A proline set in a helix, with a histidine, an alanine and a leucine close behind it and a phenylalanine further along, gives this binding site its character. It belongs to a putative anti-sigma-B factor antagonist (an anti-anti-sigma-B factor) from *Legionella*, and the binder is a nanobody, a single antibody domain that reaches its target through three loops, CDR1 to CDR3.

Target sequence: MANFKPDNQITFATAETCRRRLVDFIKTNHEPEVVVDLSEVNHCDSAGLALLIEAQRLCRQLHKRCQIINIPPLVHALAEFCGLEKIVVS

Starting nanobody: QVQLVESGGGLVQAGGSLRLSCAASGFTSPILVMHWYRQAPGKEREWVAAILSRSGRTHYADSVKGRFTISRDNAKNTVYLQMNSLKPEDTAVYYCNVNVVRPGLSHIDYWGQGTQVTVSA

Here is the predicted structure of the unmutated complex.
């Protein structure tokens, strides 16, 4: 099972490149489930959270499940801070 | 002025216990998460445990699960690390680290100066 694995930052500075890779991964992946693995992420901001929301939205459009795994405590805390806890429920 | 002050380190025999404290003061922006890290001589700093400020949810490195407990006193802005069943491989300088929210939901880190824990065989 192939996972999409962002680099160490999902931030405004990296979001466009990461978004393109993510969209391509989702559209070319033949599996009914897309897994986003955050194990290498150590920097995140509002652009990073928006990227995770977009992944979930695109997967719904394509009738796929989206699972986000290995969520760092920092990303979990940011999601909780802004009321986006659903991002961190797998 | 932002300060993180660790205390509670010391020398203890294997199988013993220590309780570390980290008092946080001077923060004007919300703390997102509080962590403990450790660094043994000649090794890279490794993450040990975290507690989320809002929910109180805790996370642990596999090497310490079941032996260490992170907790927080919200009234004092202090985080604790209760370390039980200590082993010589737990010997390290233990650091408090906090992530504080910044505009745009970015974050910055603050580090304490560390407290030495030494576990003798």
């Amino acid at each position: 099972m192939a996972n999409f694995k962002p680099d160490n930052q999902i931030t405004f500075a990296t979001a466009e490149t990461c978004r393109r890779r993510l969209v391509d991964f989702i559209k070319t992946n033949h599996e009914p489930e897309v897994v986003v693995d955050l194990s290498e992420v150590n920097h995140c901001d509002s652009a990073g959270l928006a990227l995770l929301i977009e992944a979930q939205r695109l997967c719904r459009q394509l009738h796929k499940r989206c699972q986000i795994i290995n969520i760092p405590p920092l990303v979990h805390a940011l999601a909780e801070f802004c009321g986006l806890e659903k991002i961190v429920v797998s | 002025q932002v300060q993180l002050v660790e205390s509670g380190g010391g020398l203890v025999q294997a199988g013993g216990s220590l309780r570390l404290s980290c008092a946080a003061s001077g923060f004007t922006s919300p703390i997102l998460v509080m962590h403990w890290y450790r660094q043994a001589p000649g090794k890279e700093r490794e993450w040990v445990a975290a507690i989320l400020s809002r929910s109180g949810r805790t996370h642990y490195a596999d090497s310490v699960k079941g032996r260490f407990t992170i907790s927080r006193d919200n009234a004092k802005n202090t985080v604790y690390l209760q370390m039980n069943s200590l082993k010589p491989e737990d010997t390290a300088v233990y650091y408090c680290n906090v992530n504080v929210v910044r505009p745009g939901l970015s974050h910055i880190d603050y580090w304490g100066q560390g407290t030495q824990v030494t576990v003798s065989a």

Both chains are numbered sequentially from their first residue. The proline is the target's Pro73. In the starting model, four binder residues rest against it: Val33 from CDR1, and Ala50, Leu52 and His59 from CDR2. Leu52 also reaches the target's His76 and Ala77. A second nonpolar feature, the target's Phe81, meets the binder's Pro30, Leu32, Val101 and Leu105. Polar contacts lie around these: the binder's Ser55 hydrogen-bonds to the target's Glu80, and Gly104 forms two hydrogen bonds to Ser46 through its own backbone. The structures are models, and every effect on binding is likewise computed, inferred from how a structure prediction model scores the interface; nothing here is measured.

Each round compares a variant with the parent sequence, the best design reached so far.

## Round 1: R54N/H107L

The R54N/H107L variant is predicted to lose affinity for the target. In the parent sequence, Arg54 in CDR2 only grazes the target's Glu80 and Phe81, while His107 in CDR3 sits against His43 and Leu74. The variant's complex is not modelled reliably enough to read new contacts. Exchanging arginine for asparagine removes a positive charge near Glu80, which may contribute, but the round cannot separate the two swaps. The parent sequence stays as it is.

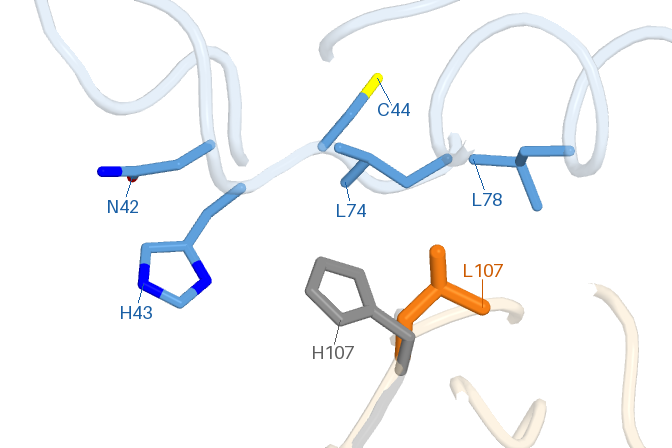
Close-up of H107L, with the old side chain in gray, the new one in orange and the target's Asn42, His43, Cys44, Leu74 and Leu78 in blue. Each close-up shows one of several predicted models, with close polar atoms joined by dashes; the text follows the consensus of the predictions, so the two can differ.

## Round 2: H59W

H59W likely favors complex formation, by the model's estimate. Residue 59 lies in CDR2, where the histidine rests against the target's Pro73. The tryptophan keeps that contact and adds one to His76. A plausible reason is size: the larger aromatic side chain can cover more of the target's surface here. The swap is carried forward, so Trp59 now belongs to the parent sequence.

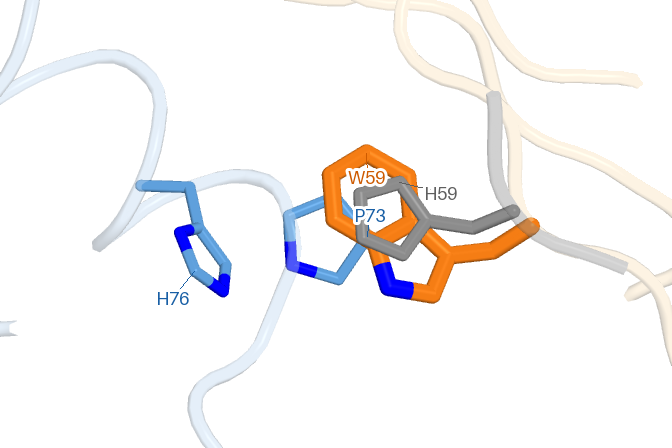
Close-up of H59W beside the target's Pro73 and His76.

## Round 3: V33F

For V33F, the predicted change in binding is a decrease, and a large one. Val33, in CDR1, lies against the target's Pro73 in the parent sequence. With phenylalanine there, the model finds no dependable placement for the binder, so the new side chain's contacts are unknown. Phenylalanine is nonpolar like valine but much bulkier, and the likeliest inference is that this position has little room to spare. The parent sequence keeps Val33.

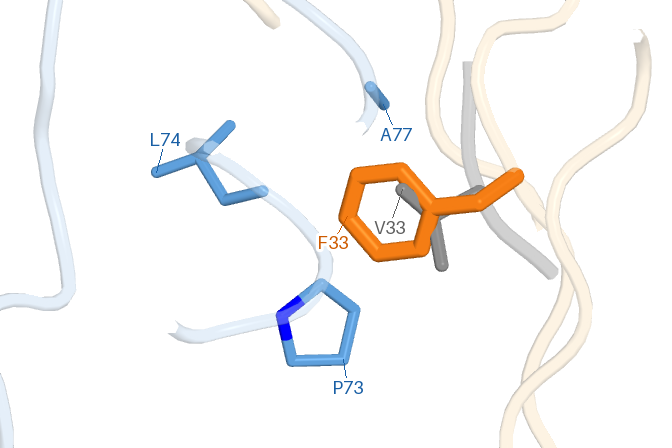
Close-up of V33F with the target's Pro73, Leu74 and Ala77.

## Round 4: L32R

The L32R variant is predicted to lose much of its affinity for the target. Leu32, also in CDR1, touches three nonpolar target residues in the parent sequence: Ala77, Leu78 and Phe81. The arginine variant has no trustworthy modelled complex, so its contacts cannot be described. The swap puts a positive charge where a nonpolar side chain had nonpolar neighbors, and such a charge probably pays a price for leaving water. Leu32 remains in the parent sequence.

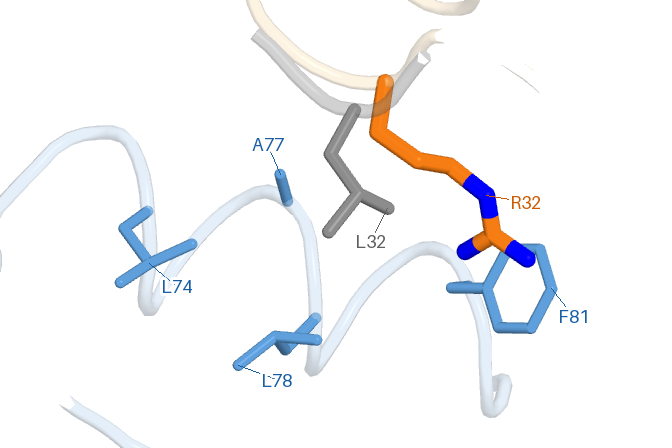
Close-up of L32R, the variant laid onto the earlier design's pose, with the target's Leu74, Ala77, Leu78 and Phe81.

## Round 5: W59H/N99L

W59H/N99L likely disfavors complex formation, with a large predicted loss. The first swap returns CDR2 position 59 to histidine, giving up the tryptophan that meets the target's Pro73 and His76. The second replaces Asn99 in CDR3, which sits against the target's Leu74. The model offers no reliable arrangement for the pair. Losing the broad tryptophan surface probably accounts for part of the drop, in keeping with round 2, but the share due to N99L is not isolated. Neither swap is kept.

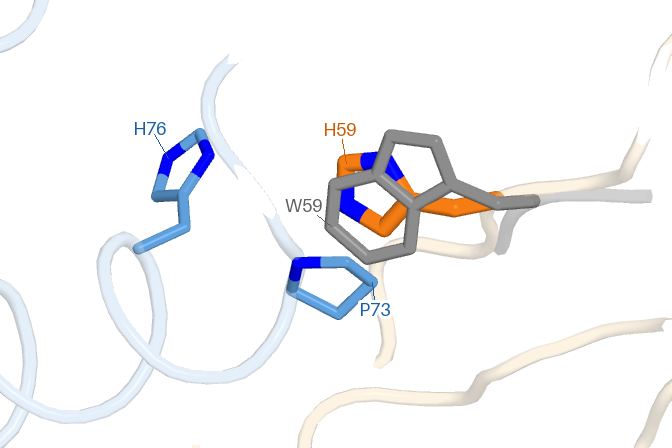
Close-up of W59H with the target's Pro73 and His76.

## Round 6: R57Y/V101F

For R57Y/V101F, the predicted change in binding is a decrease. Arg57 in CDR2 has only loose contact with the target's His76 and Glu85; Tyr57 instead brushes Glu80. In CDR3, Phe101 stays against the target's Phe81, just as Val101 does. The losses appear elsewhere: Leu32 no longer reaches Ala77, Gly104 gives up one of its two hydrogen bonds to Ser46, and His107 leaves His43. These losses fit a weaker interface, though the round does not show which swap causes them. The parent sequence is unchanged.

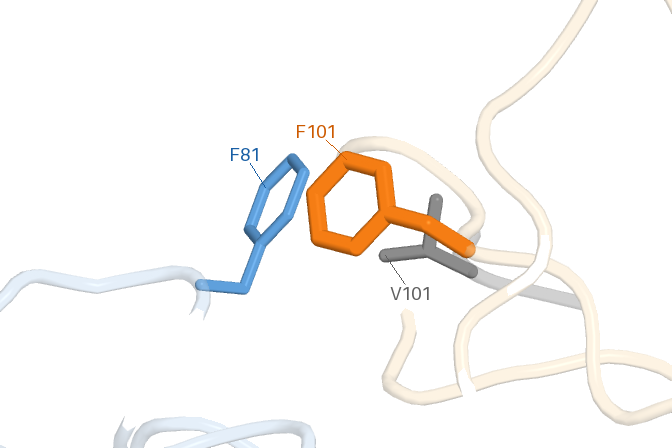
Close-up of V101F beside the target's Phe81.

## Round 7: P30Y/V101L

The P30Y/V101L variant is predicted to gain affinity for the target. Position 30 is in CDR1 and position 101 in CDR3, and both side chains meet the target's Phe81 before and after the change. Leu32 loses its own contact with Phe81, so the list of contacts does not explain the gain. Both new side chains are larger than the old ones and may cover Phe81 more fully. The swaps came together, so neither can be credited alone. Both enter the parent sequence.

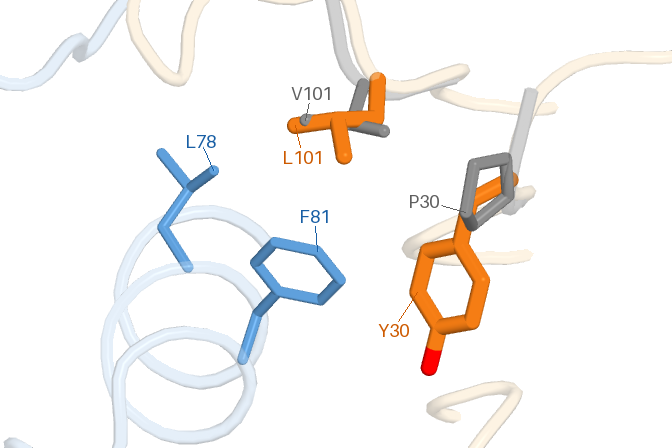
Close-up of V101L and P30Y with the target's Leu78 and Phe81.

## Round 8: N99Q

N99Q likely favors complex formation, according to the prediction. Asn99, in CDR3, sits against the target's Leu74; Gln99 merely skims it. The contact therefore weakens while the predicted binding improves, and the contacts offer no explanation. What can be said is that glutamine keeps the polar amide of asparagine on a side chain one carbon longer, so the chemistry changes little. Gln99 joins the parent sequence.

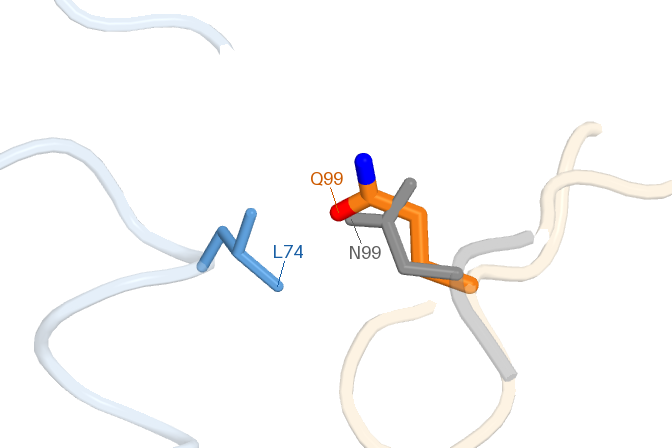
Close-up of N99Q beside the target's Leu74.

## Round 9: L32K

For L32K, the predicted change in binding is a decrease, again a large one. In the current parent sequence, CDR1's Leu32 lies against the target's Ala77 and Leu78. Lys32 holds no steady contact with the target. Around it, Tyr30 comes away from Phe81, the neighboring Ile31 takes up a contact there, and Leu105 loses Cys82. As with arginine in round 4, a positive charge probably sits poorly among these nonpolar residues. Leu32 is retained.

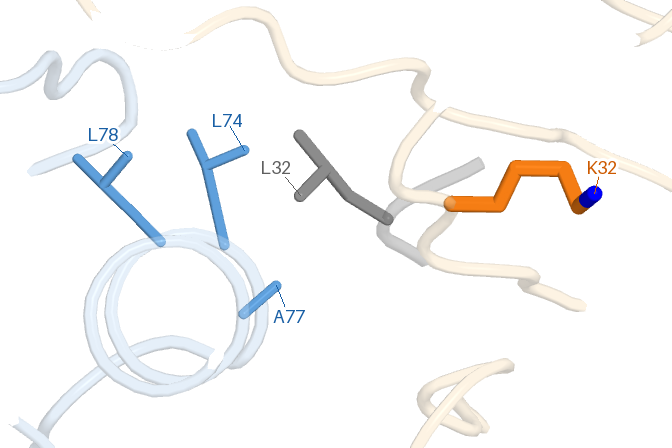
Close-up of L32K with the target's Leu74, Ala77 and Leu78.

## Round 10: G104Y

The G104Y variant is predicted to keep roughly the affinity of the parent sequence. Gly104, in CDR3, has no side chain beyond a hydrogen atom, and it holds the target's Ser46 with two hydrogen bonds from its backbone. Tyr104 makes the same two bonds. Because they come from the backbone, a new side chain can leave them in place, which probably explains the small effect. The swap is not carried forward, and Gly104 stays.

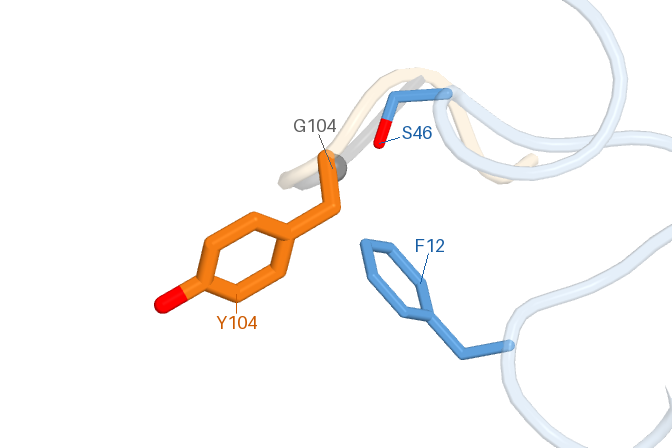
Close-up of G104Y with the target's Phe12 and Ser46.

## Round 11: L52N

L52N likely disfavors complex formation, and the predicted loss is large. Leu52, in CDR2, spans the target's Pro73, His76 and Ala77. Asn52 hydrogen-bonds to Glu80 instead, and the whole binder settles in a different pose. One new hydrogen bond apparently does not make up for the nonpolar contact that leucine supplies. The parent sequence keeps Leu52.

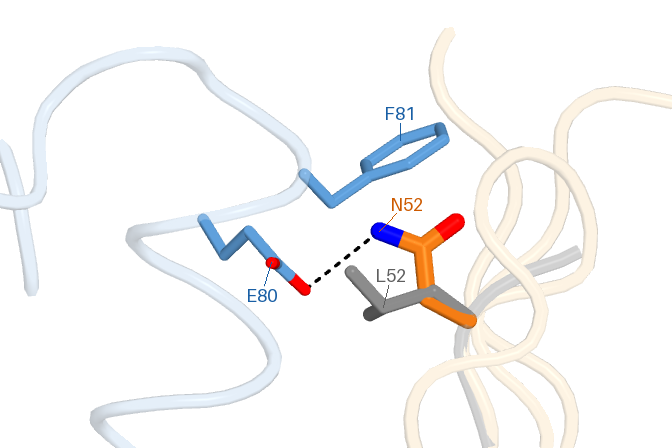
Close-up of L52N, the old binder laid onto the new pose, with the target's Glu80 and Phe81.

## Round 12: V33T

For V33T, the predicted change in binding is close to none. Thr33 rests against the target's Pro73 as Val33 does. The two side chains are nearly the same size, which probably matters more here than threonine's added hydroxyl group. That fits round 3, where the much larger phenylalanine fared badly. With no clear gain, the parent sequence retains Val33.

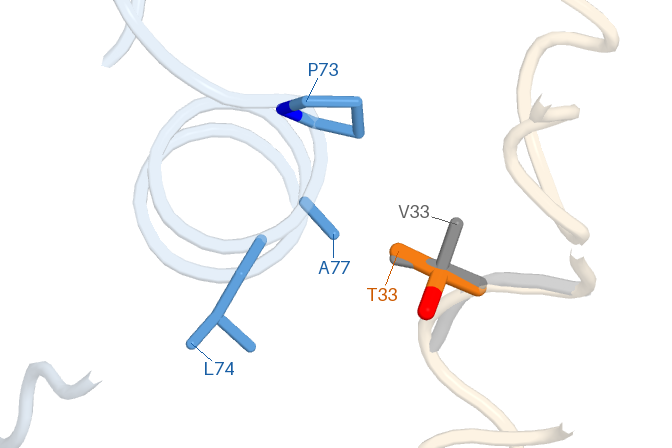
Close-up of V33T with the target's Pro73, Leu74 and Ala77.

## Round 13: V33I/G104Y

The V33I/G104Y variant is predicted to lose affinity for the target. Ile33 still meets Pro73, and Tyr104 keeps both hydrogen bonds to Ser46 while adding a contact with the target's Phe12. Against that, Leu52 loses Pro73 and His107 loses His43. Since G104Y alone made little difference in round 10, suspicion falls on isoleucine's extra bulk in a tight spot, although an effect of the combination remains possible. Neither swap is kept.

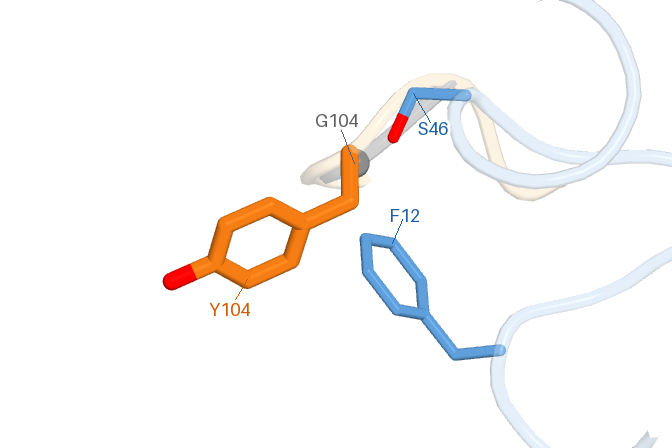
Close-up of G104Y with the target's Phe12 and Ser46.

## Round 14: L101H/S106N

L101H/S106N likely disfavors complex formation, in the model's estimate. Both positions are in CDR3. His101 remains against the target's Phe81, and Asn106, where serine only brushed Cys44 and Asp45, now hydrogen-bonds to His43 and rests on Asp45. Leu32 regains Phe81, and Arg54's side chain hydrogen-bonds to the backbone of Glu80. More contacts thus accompany a worse prediction, and they do not explain it. Histidine is more polar than leucine and may suit Phe81 less well, but the swaps are not separated. The parent sequence stands.

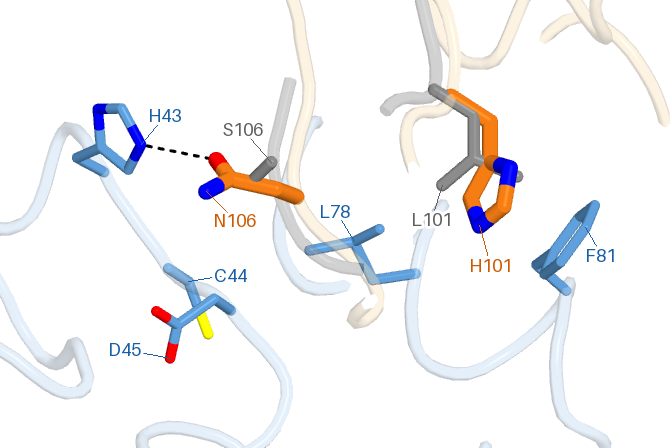
Close-up of S106N and L101H with the target's His43, Cys44, Asp45, Leu78 and Phe81.

## Round 15: H107F

For H107F, the predicted change in binding is a decrease. His107, in CDR3, lies against the target's His43 and Leu74, and Phe107 touches the same two residues. The contacts therefore do not account for the loss. Phenylalanine is aromatic like histidine but lacks its polar ring nitrogens, so polarity may matter here; the nonpolar leucine of round 1 also came with a loss, though alongside another swap. His107 stays.

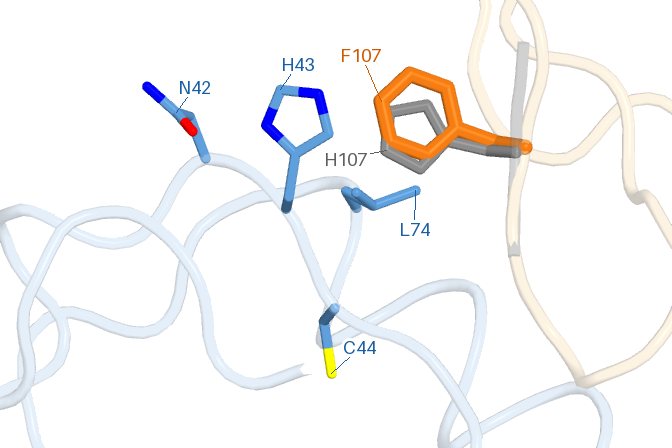
Close-up of H107F with the target's Asn42, His43, Cys44 and Leu74.

## Round 16: L32I/G104Y

The L32I/G104Y variant is predicted to keep about the same affinity as the parent sequence. Ile32 touches Ala77 and Leu78 as Leu32 does, while Tyr104 retains its hydrogen bonds to Ser46 and adds a contact with Phe12. Isoleucine is as nonpolar as leucine and the same size, which probably explains why the exchange is tolerated. The added Phe12 contact brings no visible benefit. The parent sequence is not replaced.

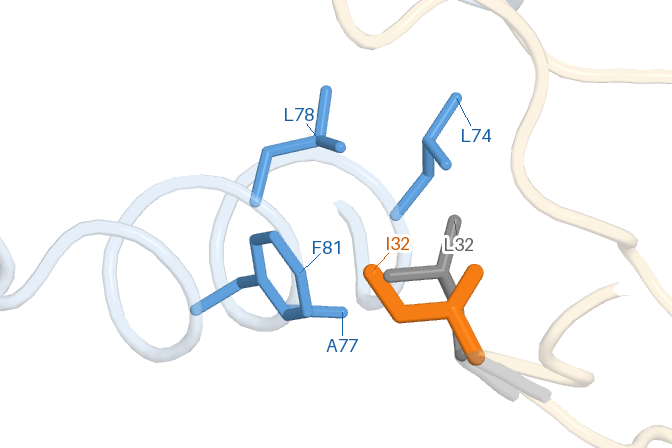
Close-up of L32I with the target's Leu74, Ala77, Leu78 and Phe81.

## The best design and what the site favors

The best design overall is the one reached in round 8. It differs from the starting nanobody by P30Y, H59W, N99Q and V101L, and its predicted binding is far better than the start's, with moderate confidence in the modelled interface.

Final nanobody: QVQLVESGGGLVQAGGSLRLSCAASGFTSYILVMHWYRQAPGKEREWVAAILSRSGRTWYADSVKGRFTISRDNAKNTVYLQMNSLKPEDTAVYYCNVQVLRPGLSHIDYWGQGTQVTVSA

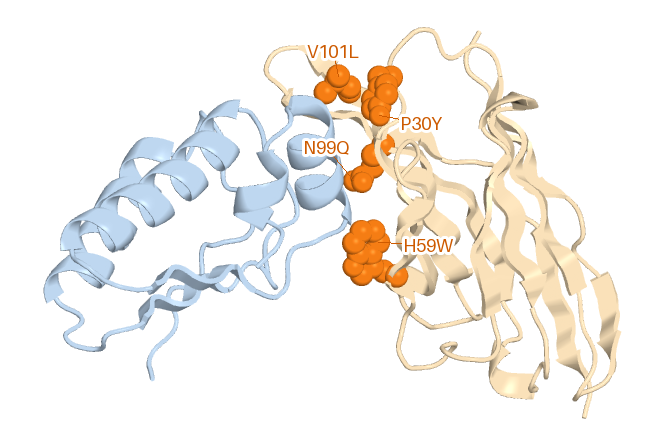
The whole final complex, with the target in pale blue, the binder in pale orange and the side chains that differ from the start as orange spheres.

The predictions favor a binder that covers the target's Pro73, Ala77, Leu78 and Phe81 with nonpolar side chains of fitting size. Position 32 wants an uncharged, nonpolar residue: leucine serves, isoleucine appears equivalent, and lysine and arginine are to be avoided. Position 52 wants leucine rather than the polar asparagine. Position 33 favors a small side chain, valine or threonine; phenylalanine is predicted to be costly, and isoleucine is doubtful.

At position 59, a broad aromatic side chain is favored, with tryptophan over histidine against Pro73 and His76. Tyrosine at 30 and leucine at 101 are favored as a pair facing Phe81, their separate merits unknown. Phenylalanine or histidine at 101 appeared only in losing pairs, so the case against either is tentative.

Along the edge of the site, position 107 favors histidine over phenylalanine, and probably over leucine. Position 99 favors glutamine over asparagine, for reasons the contacts do not reveal. Position 104 serves through its backbone bonds to Ser46 and tolerates tyrosine without clear gain. Ala50, Ser55 and Leu105 also contact the target, but they were never varied, so their preferences remain open.

The broader lesson is that a longer list of contacts does not guarantee a better prediction. What the predictions favor is keeping the nonpolar center free of charge and excess bulk, and enlarging side chains only where the surface has room for them.